# Mutational analysis of a minibinder against a Fimbriiglobus ruber ATP-grasp protein

The starting design is an 85-residue minibinder that lays two helices and a loop against a largely helical patch of its target, an ATP-grasp domain-containing protein from Fimbriiglobus ruber. All structures and binding effects described here are computed, not measured.

Target sequence (possibly one domain of the protein): MESWTDTGEVRAGVRGGSPVFAKPLTETKSFVGCVVESEADLRLLQHLDDNLGVLAAEPVAFVSEWRYFVRRGRVVGLAHYKGEWSLAPDHDTVRRAVAAYVGAPAAYSLDYGVTADGRSLLVEANDAFALGPYGLDAVVYAEMLEDRWLELVGLPLA

Starting design: SEEERDAELERRAFYILIVLFKAFRKAEKEGDYKAFYEIVEKMAKISNKLDKLHKKRGYGGKPIPVDKLLPDKPVEDLEEFFKEN

This is the structural model for those sequences.
Amino acid sequence: MESWTDTGEVRAGVRGGSPVFAKPLTETKSFVGCVVESEADLRLLQHLDDNLGVLAAEPVAFVSEWRYFVRRGRVVGLAHYKGEWSLAPDHDTVRRAVAAYVGAPAAYSLDYGVTADGRSLLVEANDAFALGPYGLDAVVYAEMLEDRWLELVGLPLA
Amino acid sequence: SEEERDAELERRAFYILIVLFKAFRKAEKEGDYKAFYEIVEKMAKISNKLDKLHKKRGYGGKPIPVDKLLPDKPVEDLEEFFKEN
Repeated sequence: MESWTDTGEVRAGVRGGSPVFAKPLTETKSFVGCVVESEADLRLLQHLDDNLGVLAAEPVAFVSEWRYFVRRGRVVGLAHYKGEWSLAPDHDTVRRAVAAYVGAPAAYSLDYGVTADGRSLLVEANDAFALGPYGLDAVVYAEMLEDRWLELVGLPLA
Repeated sequence: SEEERDAELERRAFYILIVLFKAFRKAEKEGDYKAFYEIVEKMAKISNKLDKLHKKRGYGGKPIPVDKLLPDKPVEDLEEFFKEN
């Protein structure tokens, strides 16, 4: 199960015997995404603030990967980009992740993978300004890009 | 200096992006789909340049003061800017 959490919760989970894949929520390079499963791995995180937001995921193999495009808290597009096209993620799982993303950008994407046993797990979150228009209607892409850049500079959304 | 040059490029790129935002809305409203798709392609290109400059300057993902994005000199020729940058 993927979730948004913080480095303190990742450390607690690993010490409780639950290995995770952890990746920072922001595009800053606070640390490289890695599997955290031991005290040695925890040293990779020891210099980070306990409050730093992270995406925590199980170390898994995916049979398909899909990109969900999100604008103003709503999924506005979906694209298959890797693996088995007939195996799509559980849309309700993704919708709940969108609803749970406190402080989310006005426009972004969530990449979800499907495991061989049918679980739908978060691969990556990307800010809209880092996305190309691949797999998305040009109007929707333009609106996502506009929303995010205006937000970054503190200007009103259109 | 390189820092000053990058800051000015960032301000010019953002100014162009704002112009493109206005332009795509106009093209869509008027049904000029050839212009519309050309504008969207330019928006994607400028956004990619801004992303790289913001990461280089440490602004990625954080609010940016608008006054830091205003160019010192006006951007007079958008086609020349795209050719050079």

On binder helix 1, L17 and F21 meet target W149, F24 lies against target A142 and E146, R25 forms salt bridges with target E143 and E146, and E28 touches target V139. On helix 2, F36, Y37 and V40 together cover target A138, V139 and Y141, while S47 hydrogen-bonds to target W149 and the F129 backbone. The following loop rests on target V153.

Each step mutates the reference, the best design up to that point.

## 1. L17Y

With L17Y, predicted affinity falls, and the starting design remains the reference. The leucine sits against target W149, whereas the tyrosine variant cannot be placed reliably. A larger, more rigid side chain may fit poorly beside the indole ring.

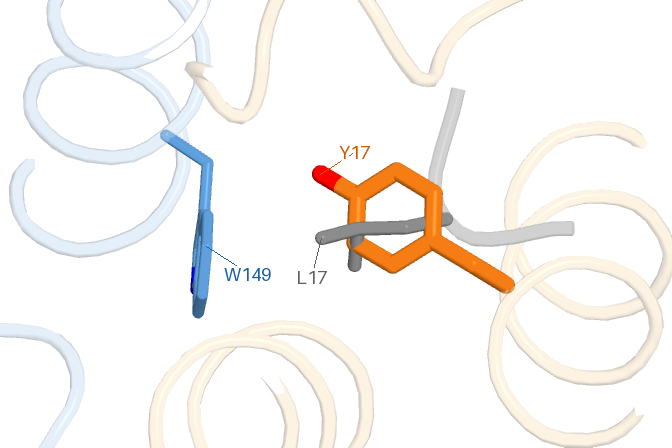
L17Y overlaid on the reference pose, with the old side chain in gray, the new one in orange and target W149 in blue. In every panel, a dashed line is a polar contact in that particular model; the text goes by what most predictions agree on, which may be fewer bonds.

## 2. F21W+F36L

The predicted effect of F21W+F36L is negative. Binder F21 normally contacts target L145, E146 and W149, and binder F36 covers target A138 and V139. The variant's binding mode is uncertain, and either the enlarged ring or the lost one could be responsible.

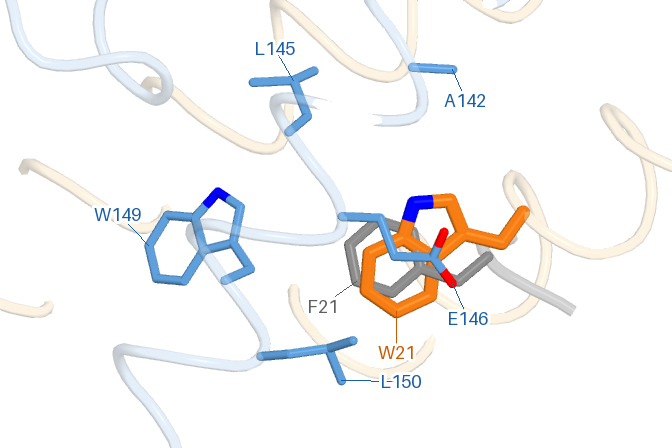
F21W among target A142, L145, E146, W149 and L150.

## 3. V40I+H54I

V40I+H54I leaves predicted affinity about the same and is not kept. Binder position 40 trades target Y141 for A138, V139 and A142, while position 54 stays against target W149. Losses elsewhere, including the salt bridge from binder R25 to target E143, may offset the new packing.

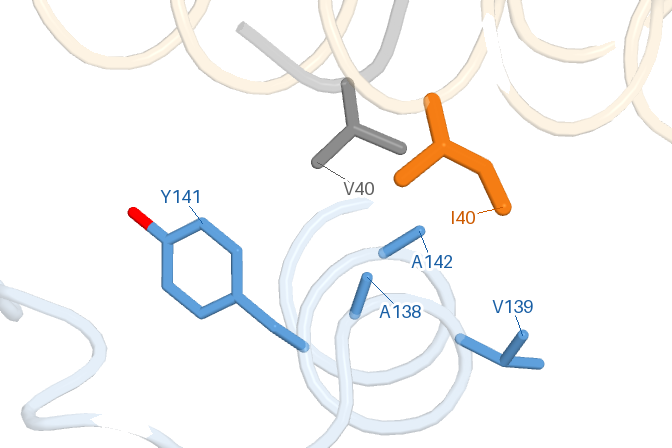
V40I beside target A138, V139, Y141 and A142.

## 4. E28L

E28L is predicted to stabilize the complex greatly, and the variant becomes the reference. Both side chains touch target V139, but leucine offers this nonpolar residue a hydrocarbon surface, probably avoiding the cost of partly desolvating a carboxylate. The binder shifts, and the gain comes even though its R25 loses the salt bridge to target E143.

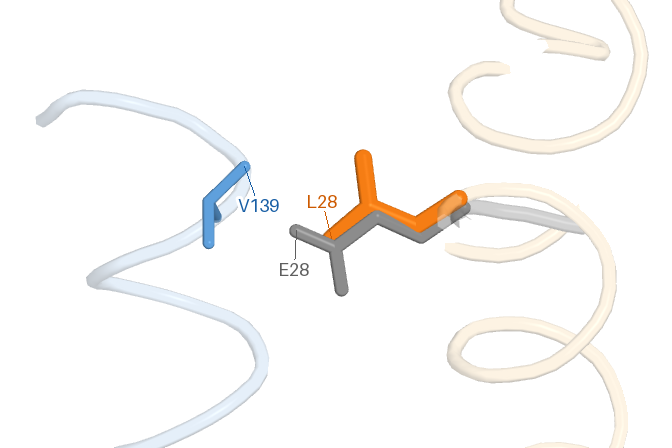
E28L next to target V139.

## 5. G60E

Predicted affinity rises with G60E, which joins E28L in the reference. Neither residue at this loop position holds a consistent contact with the target, so direct interactions do not explain the result. The binder shifts again, perhaps because replacing glycine restricts the loop's conformations.

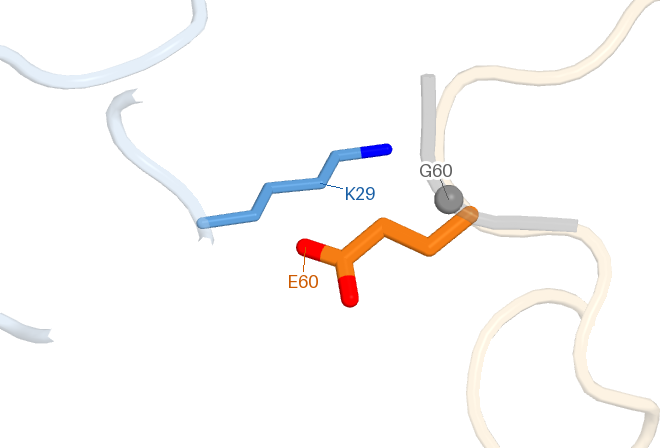
G60E shown with target K29.

## 6. V40F

V40F is expected to reduce affinity sharply. The phenylalanine keeps valine's contact with target Y141 and also reaches P133 and A138. However, binder F21 and M43 part from target W149 and L145, respectively, and binder S47 loses its hydrogen bond to the target F129 backbone. The ring may wedge the interface apart where the smaller isoleucine was accommodated.

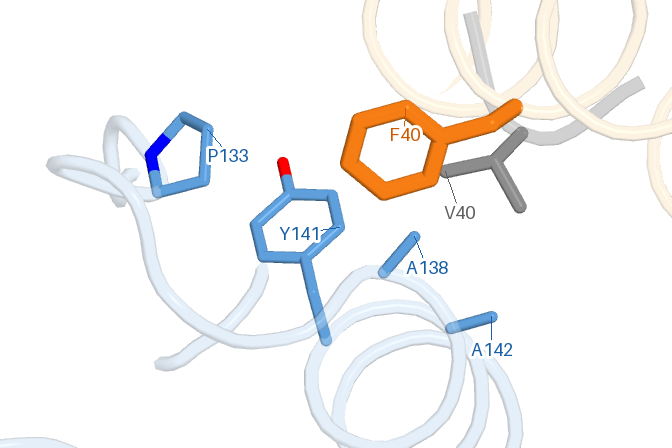
V40F among target P133, A138, Y141 and A142.

## 7. E60F

E60F has a strongly negative predicted effect. Phenylalanine reaches target D127, whereas the glutamate has no lasting partner. A nonpolar ring is a poor match for aspartate and may shield its charge from water, so an added contact need not be favorable.

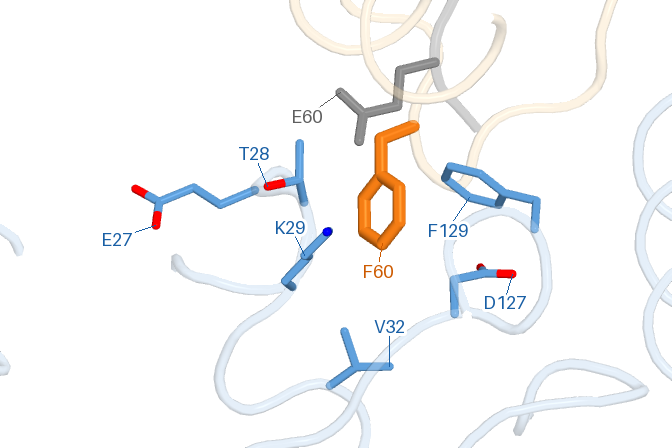
E60F with target E27, T28, K29, V32, D127 and F129.

## 8. Y37W

Y37W is predicted to destabilize the complex markedly. The tyrosine lies against target A138, but the variant has no dependable placement. The bulkier indole may not fit the same space.

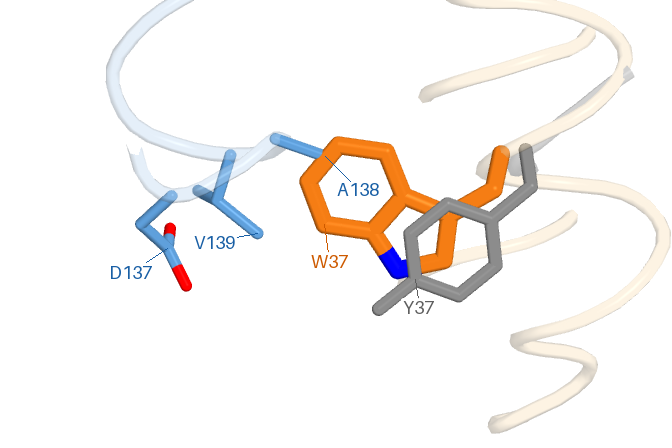
Y37W overlaid on the reference pose, near target D137, A138 and V139.

## 9. L17E

Predicted affinity falls steeply with L17E. The variant's position is unresolved, but the mutation would put a charge where leucine meets target W149. Together with step 1, this suggests a preference for a medium-sized nonpolar side chain.

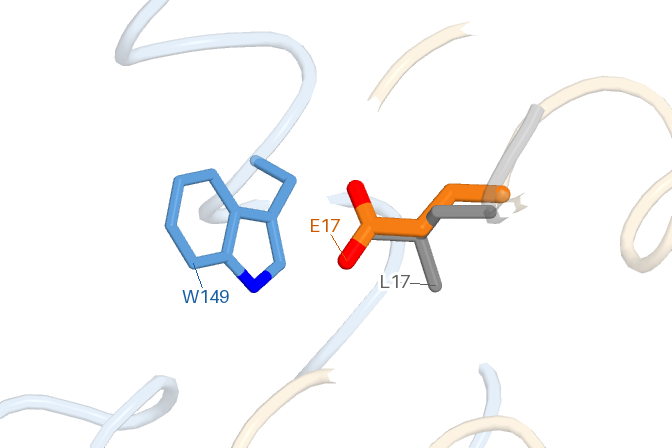
L17E superimposed on the reference pose, beside target W149.

## 10. F36Y

F36Y is expected to reduce affinity substantially. The ring keeps target V139 but loses A138. Binder F24, M43 and S47 also lose their respective contacts with target E146, L145 and the F129 backbone. Accommodating a hydroxyl at this nonpolar spot may disturb the seating of both helices.

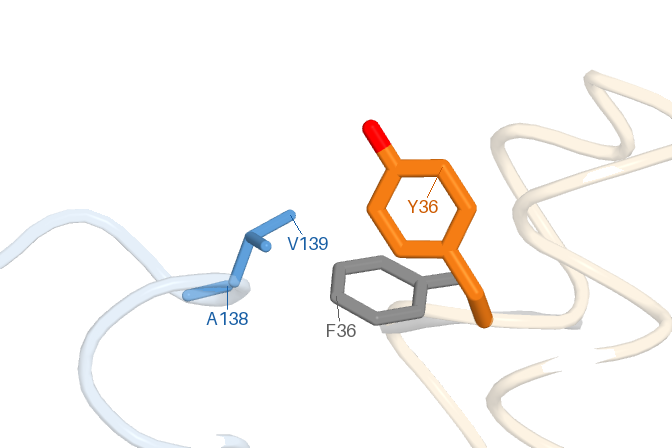
F36Y with target A138 and V139.

## 11. F21H+E60D

For F21H+E60D, the predicted effect is strongly negative. No trustworthy arrangement emerges for the complex. Histidine is smaller and more polar than the phenylalanine lying against target L145, E146 and W149, which could explain the loss, although shortening the loop's acidic side chain may also contribute.

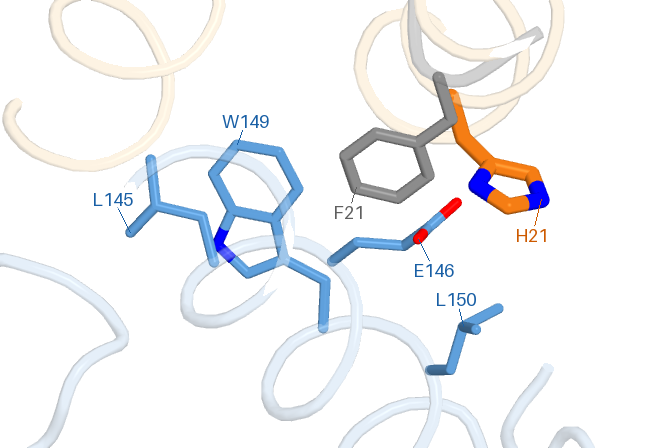
F21H among target L145, E146, W149 and L150.

## 12. F21L

F21L causes a large fall in predicted affinity. Leucine retains the contact with target E146 but gives up L145 and W149. The binder shifts, bringing its V40 against target A138, and its S47 loses the hydrogen bond to target W149. Hydrophobicity alone appears insufficient without phenylalanine's reach and flat face.

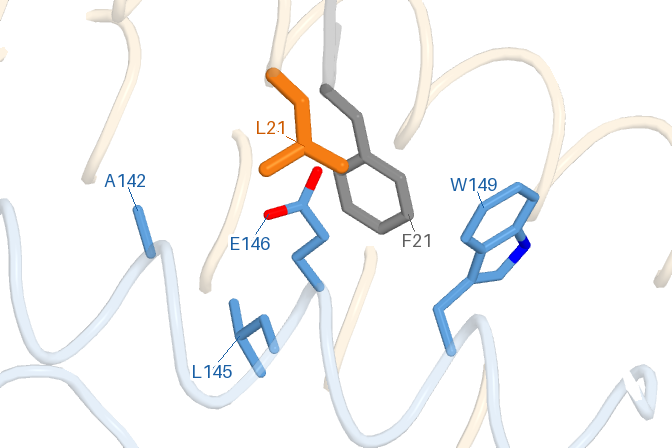
F21L with target A142, L145, E146 and W149.

## 13. F24D+R25Y

F24D+R25Y is predicted to destabilize the complex severely. It replaces a ring lying against target A142 and E146 with an acid and removes the arginine that pairs with E146. Charge repulsion is plausible, but the variant's geometry is uncertain and the two effects cannot be separated.

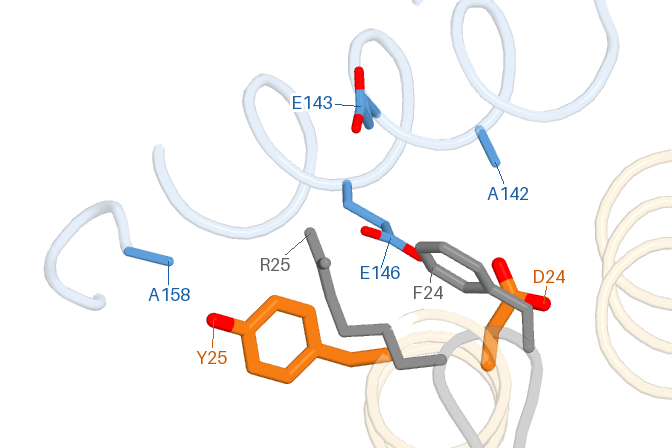
F24D+R25Y with target A142, E143, E146 and A158.

## 14. Y37K

With Y37K, predicted affinity falls far below that of the reference. Tyrosine's contact with target A138 disappears, and lysine finds no stable replacement. The flexible, charged chain probably favors solvent over alanine's methyl group.

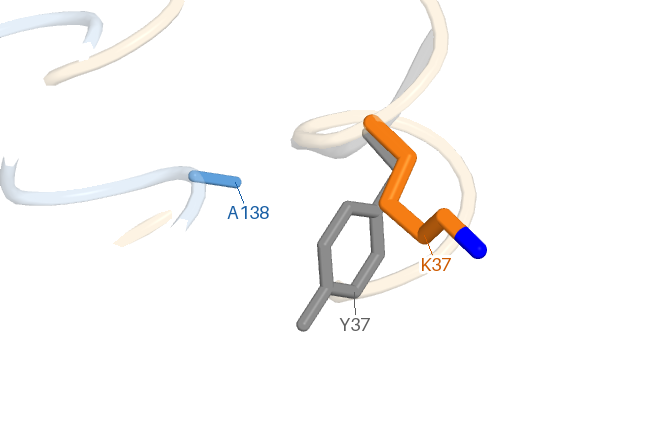
Y37K shown with target A138.

## 15. P63M+E79P

P63M+E79P is expected to reduce affinity greatly. In the reference, binder P63 only grazes target L152, and binder E79 has no persistent target contact. The variant cannot be positioned with confidence, so contacts explain little. Removing proline could loosen the loop, and introducing it could disrupt helix 3.

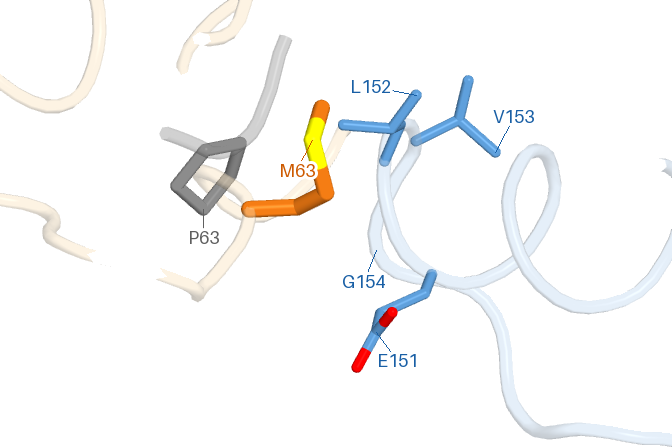
P63M near target E151, L152, V153 and G154.

## 16. Y37I

The predicted effect of Y37I is large and negative. The ring that meets target A138 is removed, and no clear binding mode remains. Since tryptophan and lysine also fare poorly, this site seems to favor tyrosine's particular shape.

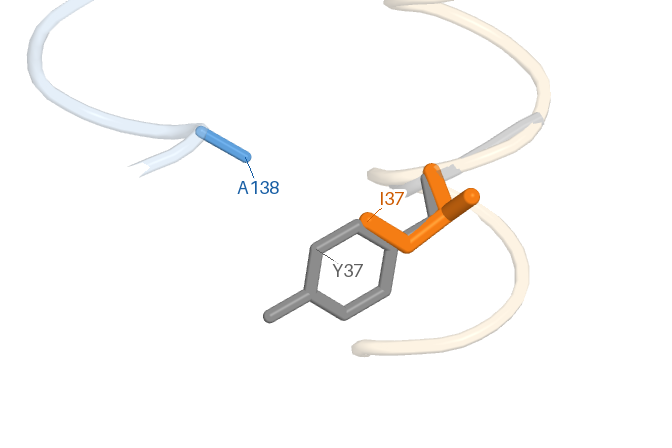
Y37I overlaid on the reference pose, beside target A138.

## 17. F21E

F21E is predicted to destabilize the complex strongly. The variant's placement is unreliable, but glutamate would bring a charge to target L145 and W149, next to the like-charged E146. This fits the apparent need for a nonpolar ring of phenylalanine's size.

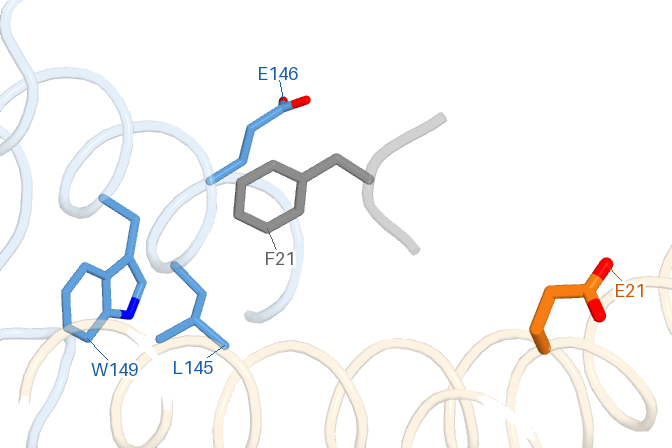
F21E superimposed on the reference pose, with target L145, E146 and W149.

## 18. I18L+Y59T

I18L+Y59T is expected to enhance affinity greatly, and both mutations enter the reference. Binder position 18 only brushes target L150 before and after, and position 59 has no sustained target contact in either form. Elsewhere, binder E60 now meets target F129, binder I64 reaches target W149, and binder H54 recovers its initial contact with W149. The pair may act indirectly by letting the loop settle closer, though neither mutation can be credited alone.

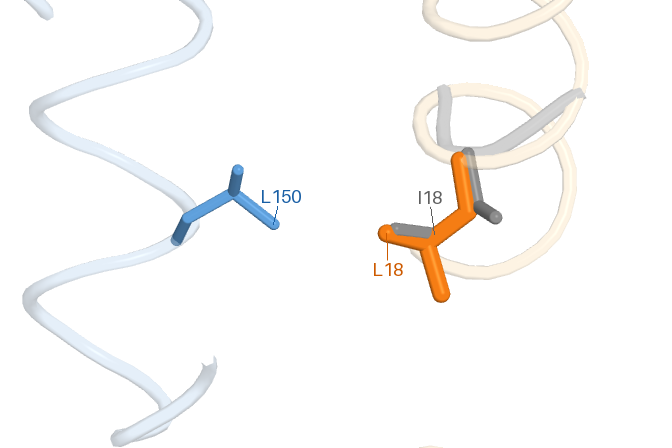
I18L next to target L150.

## The final design

The best design carries I18L+E28L+Y59T+G60E. Its predicted affinity is far above that of the starting design, and its interface is modelled with confidence.

Final sequence: SEEERDAELERRAFYILLVLFKAFRKALKEGDYKAFYEIVEKMAKISNKLDKLHKKRGTEGKPIPVDKLLPDKPVEDLEEFFKEN

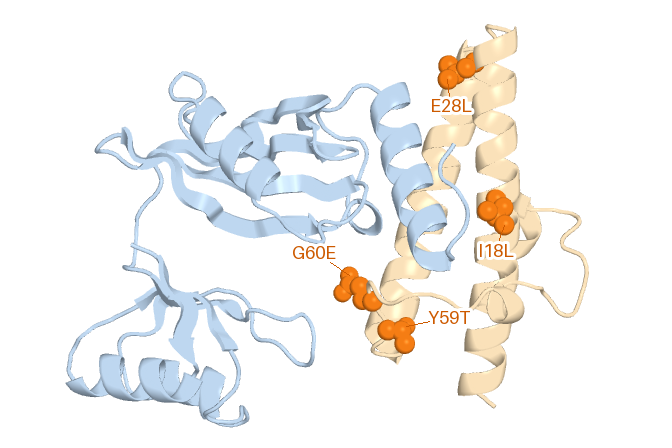
The final complex, with the target in pale blue, the binder in pale orange and the side chains that differ from the start as orange spheres.

## What this target wants from a binder

The predictions favor closely fitted nonpolar coverage of the target's helical surface from A138 to V153. At its center, target W149 is surrounded by binder F14, L17, F21, L50, H54 and I64, with a small polar residue, binder S47, hydrogen-bonding to the indole and to the target F129 backbone. Of the residues tried, leucine is preferred at binder position 17 and phenylalanine at 21.

Near target A138, V139 and Y141, the models favor leucine over glutamate at binder position 28, phenylalanine at 36, tyrosine at 37 and a compact aliphatic residue at 40. The best design also retains F24 and the positive R25 against target E146, and a backbone hydrogen bond from its I64 to target L152. Glutamate is preferred at loop position 60, and binder L18 and T59 are favored as a pair.

The predictions argue against charge at binder positions 17, 21 and 37, a hydroxyl at 36, and phenylalanine at 40 or 60. They tend to reward side chains that preserve the packing around target W149 over bulkier ones that merely reach more of the surface.